# Mutating a nanobody against a DUF1573 domain

The target was a DUF1573 domain-containing protein from Gimesia.

Target sequence: MVTSLDDADSETPHGGILTQILVSNHSSSLVRVVGFSARCSCIERLFDLPRVLAPGDEVALEVKIYLPLPEGGAPAIVFVEEGQTVWKRKVYFIQ

Starting nanobody, numbered sequentially along the chain: QVQLVESGGGLVQAGGSLRLSCAASERTDFIEVMGWFRQAPGKEREFVAAISLEDGSTDYADSVKGRFTISRDNNKNTISLQMNSLKPEDTAVYYCAAGYVDYATRYRSDYVHWGQGTQVTVSS

All structures and binding changes described here were predicted by computation, not observed in experiments.

## Design 1: S109→G

According to the prediction, S109→G made the binder far worse at holding the target. In the starting design, the first incumbent, S109 in CDR3 hydrogen-bonded to the backbone of target loop residue L49. Glycine has no hydroxyl and may also have loosened CDR3, but the model could not place this variant reliably.

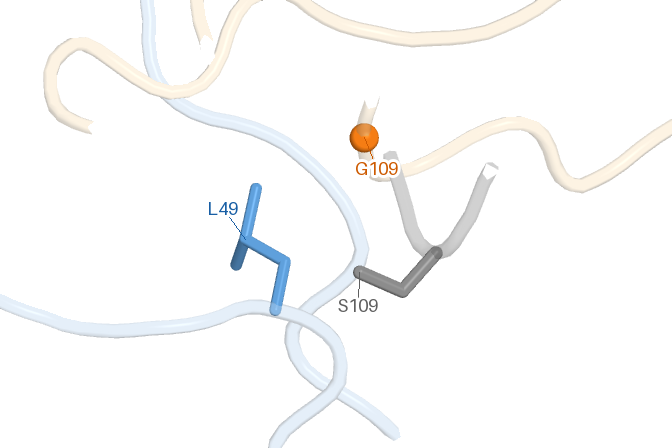
S109→G near target L49, overlaid on the incumbent's pose, with the old side chain gray, the new one orange and target residues blue. Only one of the repeated predictions is pictured each time, with dashes for its possible hydrogen bonds; some don't hold up in repeat predictions, and the text doesn't count them.

## Design 2: Y100→P and V112→W

The Y100→P, V112→W variant behaved in the model as a severely compromised binder. Both CDR3 residues had rested against target V34, and Y100 also met F79 and V86 and paired backbones with F36. No trustworthy complex emerged. Proline cannot donate a backbone hydrogen bond and tryptophan is much bulkier than valine, so either could have been responsible.

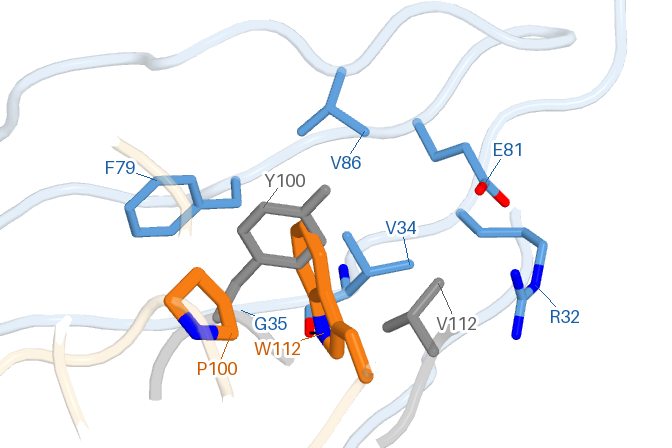
Y100→P and V112→W with target V34, F79, E81 and V86.

## Design 3: E54→S and S109→D

The computed effect of E54→S with S109→D was strongly unfavorable. E54 in CDR2 had lain against target R39, and serine removed its complementary charge. Aspartate, meanwhile, could not donate a hydrogen bond to the target's L49 backbone. The binding geometry was left uncertain, as was each mutation's share of the loss.

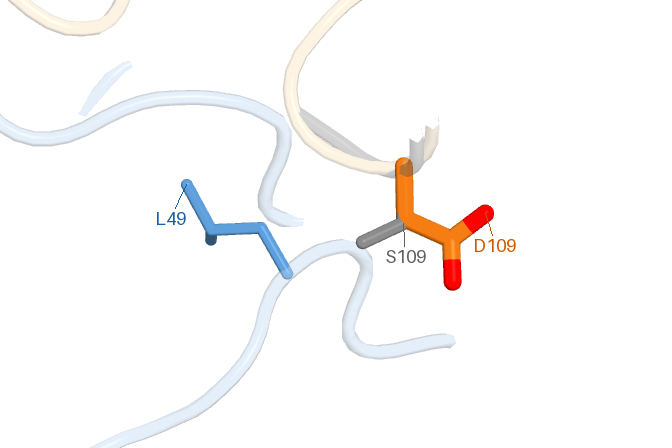
S109→D near target L49, overlaid on the incumbent's pose.

## Design 4: F30→Y and V112→G

With F30→Y and V112→G, predicted binding weakened. F30 in CDR1 had leaned on target K88, and V112 on target V34. Tyrosine kept the ring whereas glycine removed a whole side chain, making lost packing at V34 a plausible but untested cause. The variant had no dependable placement.

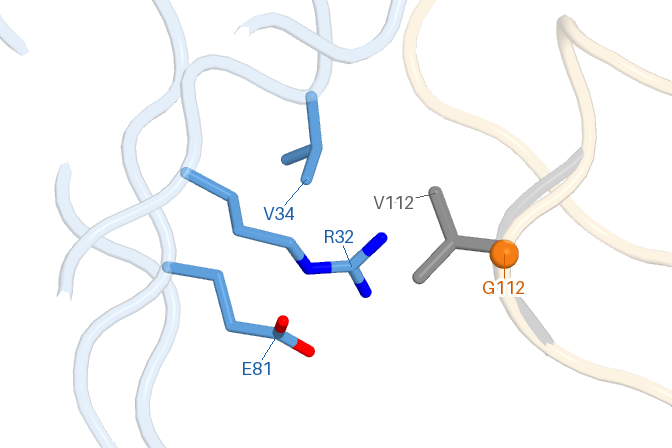
V112→G near target R32, V34 and E81, overlaid on the incumbent's pose.

## Design 5: Y100→L

Y100→L was predicted to leave the binder with a much poorer hold on the target. Leucine is hydrophobic and could in principle have kept the backbone bond to target F36, yet the model found no convincing arrangement. The patch formed by target V34, F79 and V86 probably needed tyrosine's broad, flat ring.

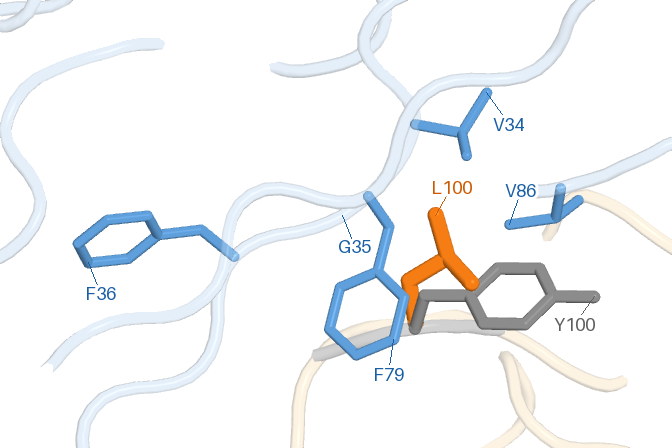
Y100→L near target V34, F36, F79 and V86, overlaid on the incumbent's pose.

## Design 6: D102→S

Variant D102→S was modelled as a greatly improved binder and became the incumbent. This CDR3 position gave up a salt bridge to target R39 and a hydrogen bond to S37, but still nestled against S37 and bonded to the A38 backbone. Binder E32 gained a hydrogen bond to S37.

Since E32 already paired with target R39, the aspartate may have been a redundant charge, costly to strip of water. A small, neutral, polar residue apparently suited this strand better.

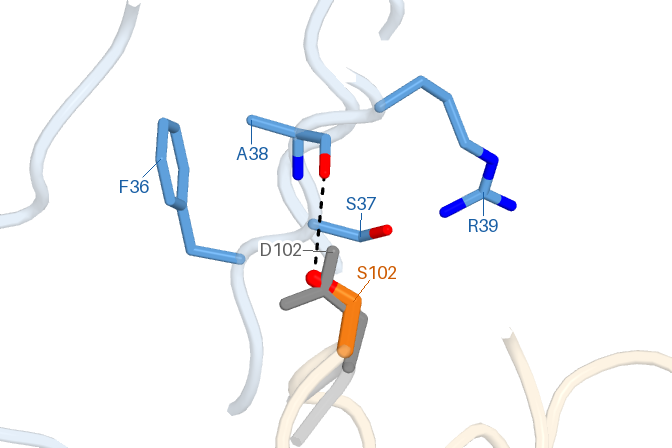
D102→S with target S37, A38 and R39.

## Design 7: E32→Q and S109→D

E32→Q with S109→D was computed to be highly unfavorable. E32 in CDR1 had engaged target S37, R39 and F79, and glutamine removed the charge behind its R39 salt bridge. Aspartate again removed the hydroxyl facing target L49. With the complex unresolved, the two effects could not be separated.

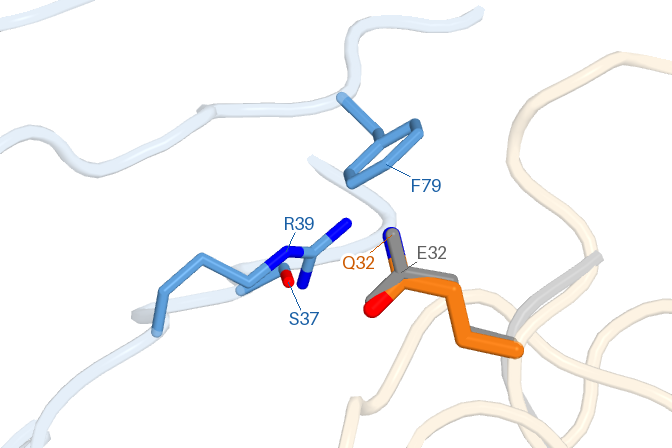
E32→Q near target S37, R39 and F79, overlaid on the incumbent's pose.

## Design 8: V112→Y

With V112→Y, modelled binding weakened. Tyrosine kept valine's contact with target V34 and added packing and a hydrogen bond to E81, but binder S109 lost its bond to the target's L49 backbone. The larger ring may have nudged CDR3 out of place, so that a local gain came at a cost elsewhere.

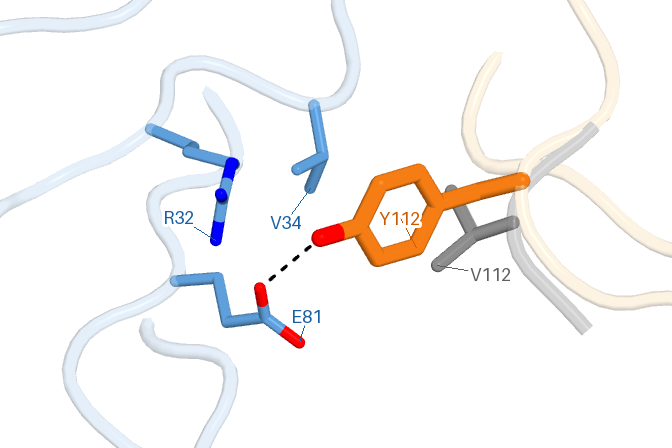
V112→Y with target R32, V34 and E81.

## Design 9: T105→S and S109→D

According to the prediction, T105→S with S109→D left the binder's hold about the same, so the incumbent stayed. Position 105 in CDR3 had no lasting target contact as either residue. D109 lost the bond to target L49 and only grazed L49 and P50. That bond thus appeared dispensable, which cast doubt on its loss as the sole explanation for designs 1 and 8.

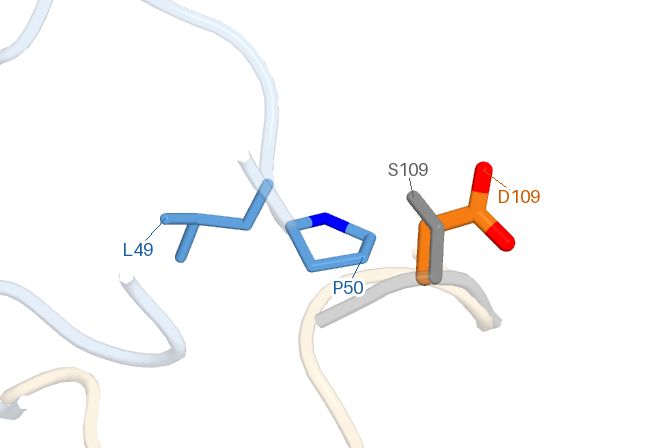
S109→D with target L49 and P50.

## Design 10: E54→G and S109→E

The E54→G, S109→E variant behaved as a far weaker binder in the prediction and could not be docked with confidence. E54 had only brushed target R39 in the incumbent, so lost contact explained little. Glycine may have destabilized CDR2, or the longer glutamate may have fitted poorly beside target L49.

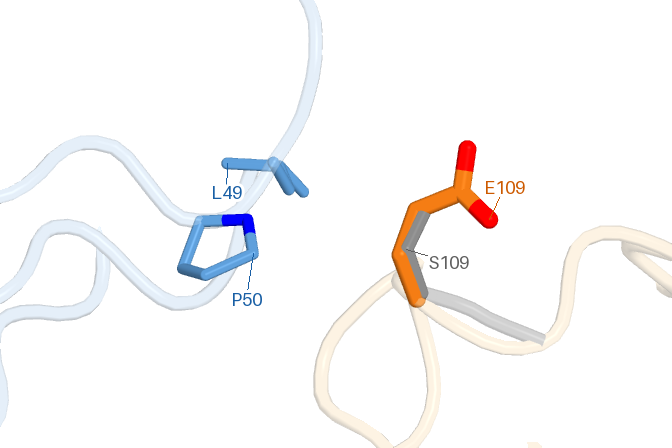
S109→E near target L49 and P50, overlaid on the incumbent's pose.

## Design 11: F30→L and Y100→E

The predicted effect of F30→L with Y100→E was sharply unfavorable, and the binder's position became unclear. Leucine offered target K88 a smaller hydrophobic partner, while glutamate put a charge where tyrosine had covered target V34, F79 and V86. Given design 5, Y100→E was the likelier cause.

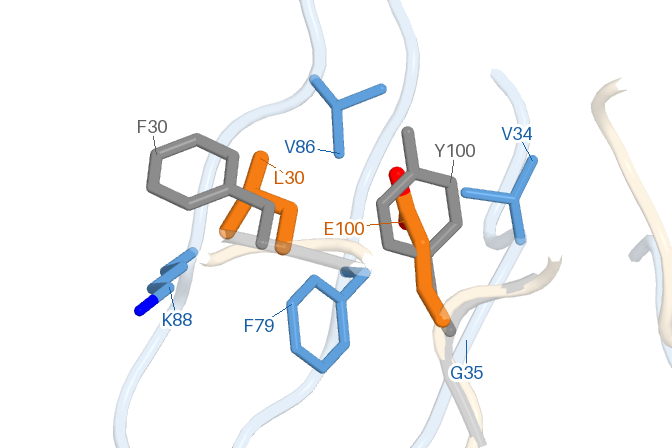
F30→L and Y100→E near target V34, F79, V86 and K88, overlaid on the incumbent's pose.

## Design 12: S102→G and S109→R

With S102→G and S109→R, computed binding fell steeply. Glycine removed the side chain lying against target S37 and A38, and arginine placed a long, charged group where serine had met target L49. Either could have disturbed CDR3, and no reliable structure was available to tell them apart.

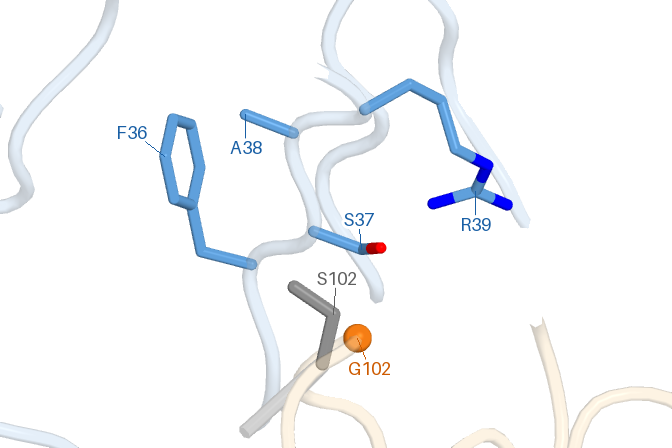
S102→G with target S37, A38 and R39.

## Design 13: E32→Q

By the model's estimate, E32→Q alone made the binder worse at holding the target. Glutamine preserved the hydrogen bond to target S37 and the packing on F79, but lost the salt bridge to R39. Because the two side chains are so similar in shape, the charge probably accounted for the difference.

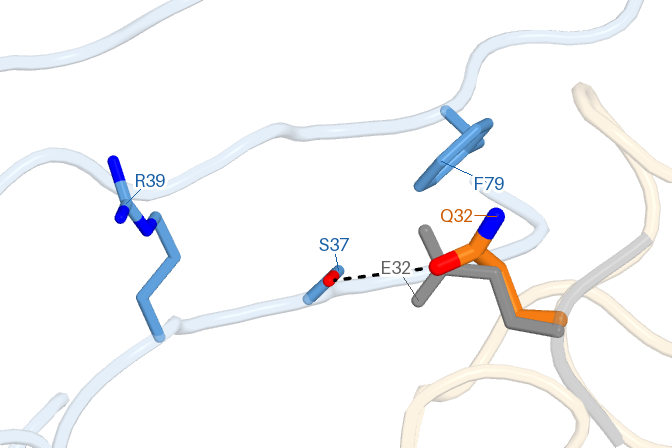
E32→Q with target S37, R39 and F79.

## Design 14: Y103→W and D110→W

Variant Y103→W, D110→W was predicted to be a badly compromised binder, with no settled orientation. Both CDR3 residues had held target R45, Y103 through a hydrogen bond and D110 through a salt bridge. Tryptophans offered neither the hydroxyl nor the negative charge, and their bulk may have added crowding.

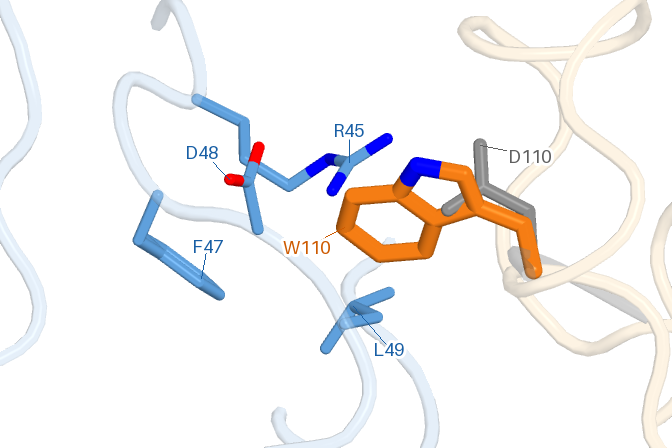
D110→W near target R45, D48 and L49, overlaid on the incumbent's pose.

## Design 15: E32→Q and Y107→K

E32→Q with Y107→K was computed to be favorable, and both passed into the new incumbent. Q32 again kept target S37 and F79 while losing R39. In CDR3, Y107 had made no persistent contact, but K107 formed a salt bridge with target loop residue D48, despite lying near the like-charged R45. Binder framework residue Q1 gained packing and a hydrogen bond with target Q84, while binder S102 lost its bond to A38.

Since E32→Q alone had been harmful on the same background, the credit went to Y107→K, possibly through its pairing with D48.

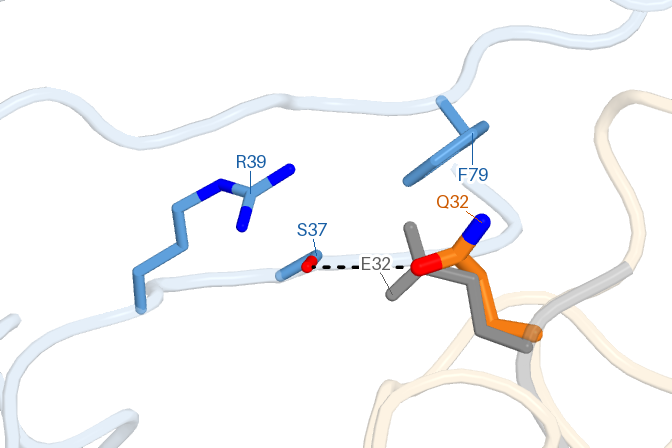
E32→Q with target S37, R39 and F79.

## Design 16: Y100→V and S102→P

With Y100→V and S102→P, predicted binding weakened drastically, and no credible complex formed in the model. Valine was probably too short to span target V34, F79 and V86. Proline removed the hydroxyl of S102, which in this incumbent bonded to target S37, and may also have bent the CDR3 backbone.

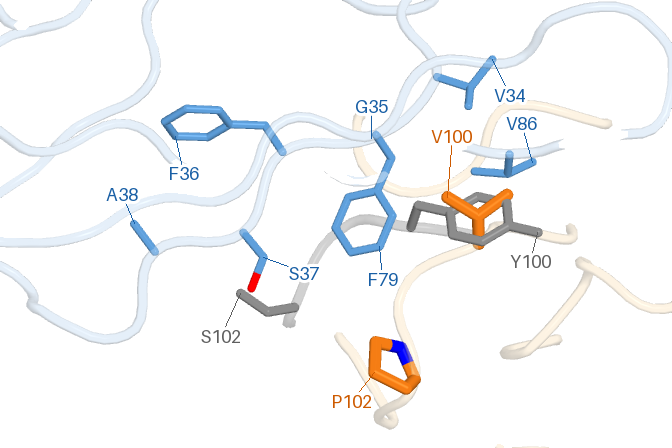
Y100→V and S102→P with target V34, F36, S37, F79 and V86.

## Design 17: Y100→V and S102→G

According to the prediction, Y100→V with S102→G also made the binder much worse at holding the target, again leaving its placement uncertain. Using flexible glycine instead of rigid proline brought no rescue. Both variants lacked the ring over target V34, F79 and V86 and the hydroxyl at target S37, so neither loss was isolated.

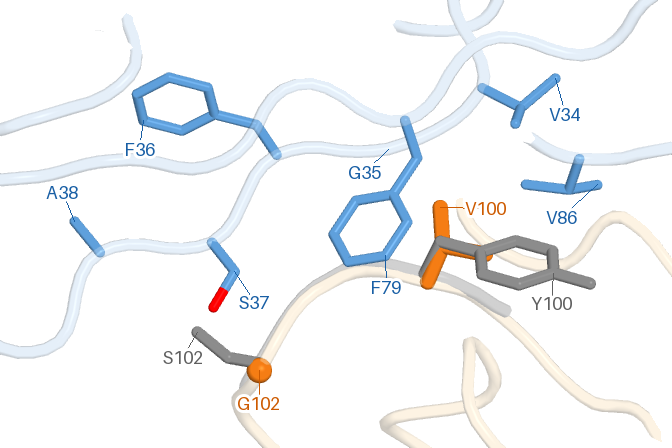
Y100→V and S102→G near target V34, S37, F79 and V86, overlaid on the incumbent's pose.

## Design 18: F30→L and E54→I

The F30→L, E54→I variant behaved as an improved binder in the model and became the incumbent. L30 packed against target V86 and K88, just as F30 had in design 15. I54 gave up the salt bridge that E54 had been making with target R39 and found no stable contact, while R27 in the binder's CDR1 gained a hydrogen bond to the target's V86 backbone.

A subtle repositioning of CDR1 may have helped, but neither mutation was tested alone.

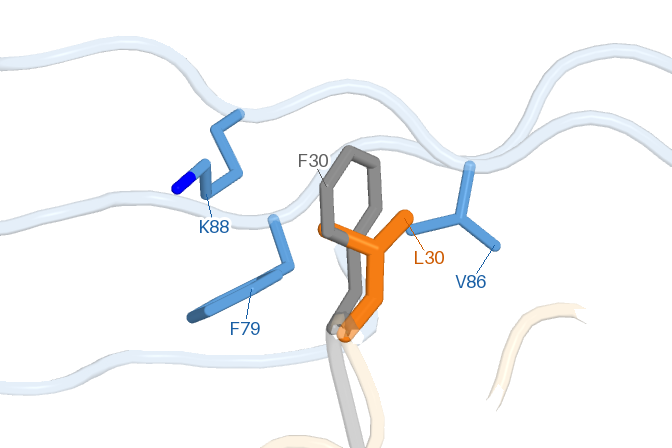
F30→L with target F79, V86 and K88.

## Design 19: S109→D

S109→D had essentially no predicted effect and was not carried forward. As in design 9, aspartate traded the bond to the target's L49 backbone for a glancing touch on L49 and P50. Its tolerance here suggested that the large losses in designs 3 and 7 depended on the accompanying mutations or the background.

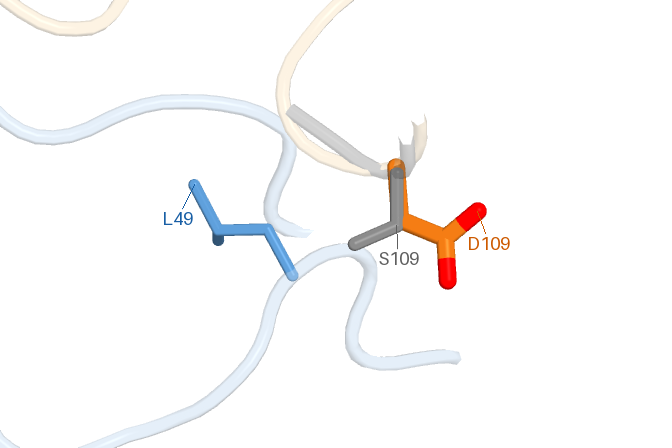
S109→D with target L49.

## What the predictions favored

The best overall was design 18, carrying F30→L, E32→Q, E54→I, D102→S and Y107→K. It was predicted to bind far better than the starting nanobody, with a confidently modelled interface.

Final sequence: QVQLVESGGGLVQAGGSLRLSCAASERTDLIQVMGWFRQAPGKEREFVAAISLIDGSTDYADSVKGRFTISRDNNKNTISLQMNSLKPEDTAVYYCAAGYVSYATRKRSDYVHWGQGTQVTVSS

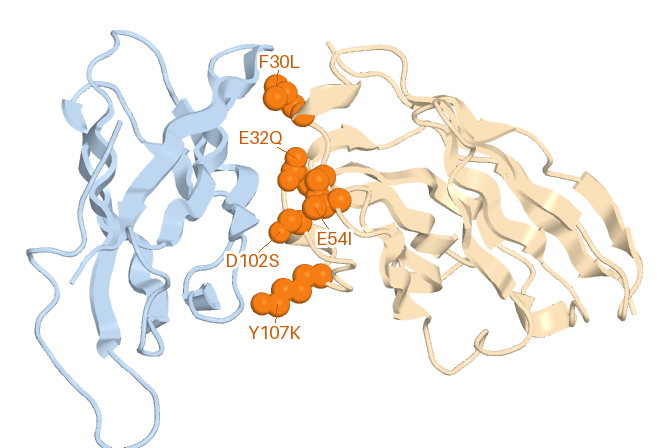
The whole final complex, with the target pale blue, the binder pale orange and side chains that differ from the start as orange spheres.

The predictions favored an aromatic anchor at binder position 100, covering target V34, F79 and V86 and pairing backbones with F36. Every design that replaced this tyrosine fared far worse. Around it, they favored compact valine at 112 against target V34 and a hydrophobic residue at 30 against V86 and K88, supported by binder R27 at the V86 backbone and Q1 at Q84.

At the polar sites, they favored small, neutral serine at 102 beside target S37, and keeping Y103 and D110 on target R45, although these were only changed together. Lysine at 107 helped, but its bridge to target D48 was absent from the final model, leaving the reason uncertain. Position 32 packed on target F79 as either glutamate or glutamine, with glutamate preferred in the one direct comparison. Position 109 accepted serine or aspartate.

The changes to avoid were leucine at 100, glycine at 109 and tyrosine at 112, each predicted to be harmful alone. Glycine, proline and tryptophan elsewhere at the interface appeared only in unfavorable pairs. Salt bridges were not worth keeping for their own sake: the final design made none with target R39.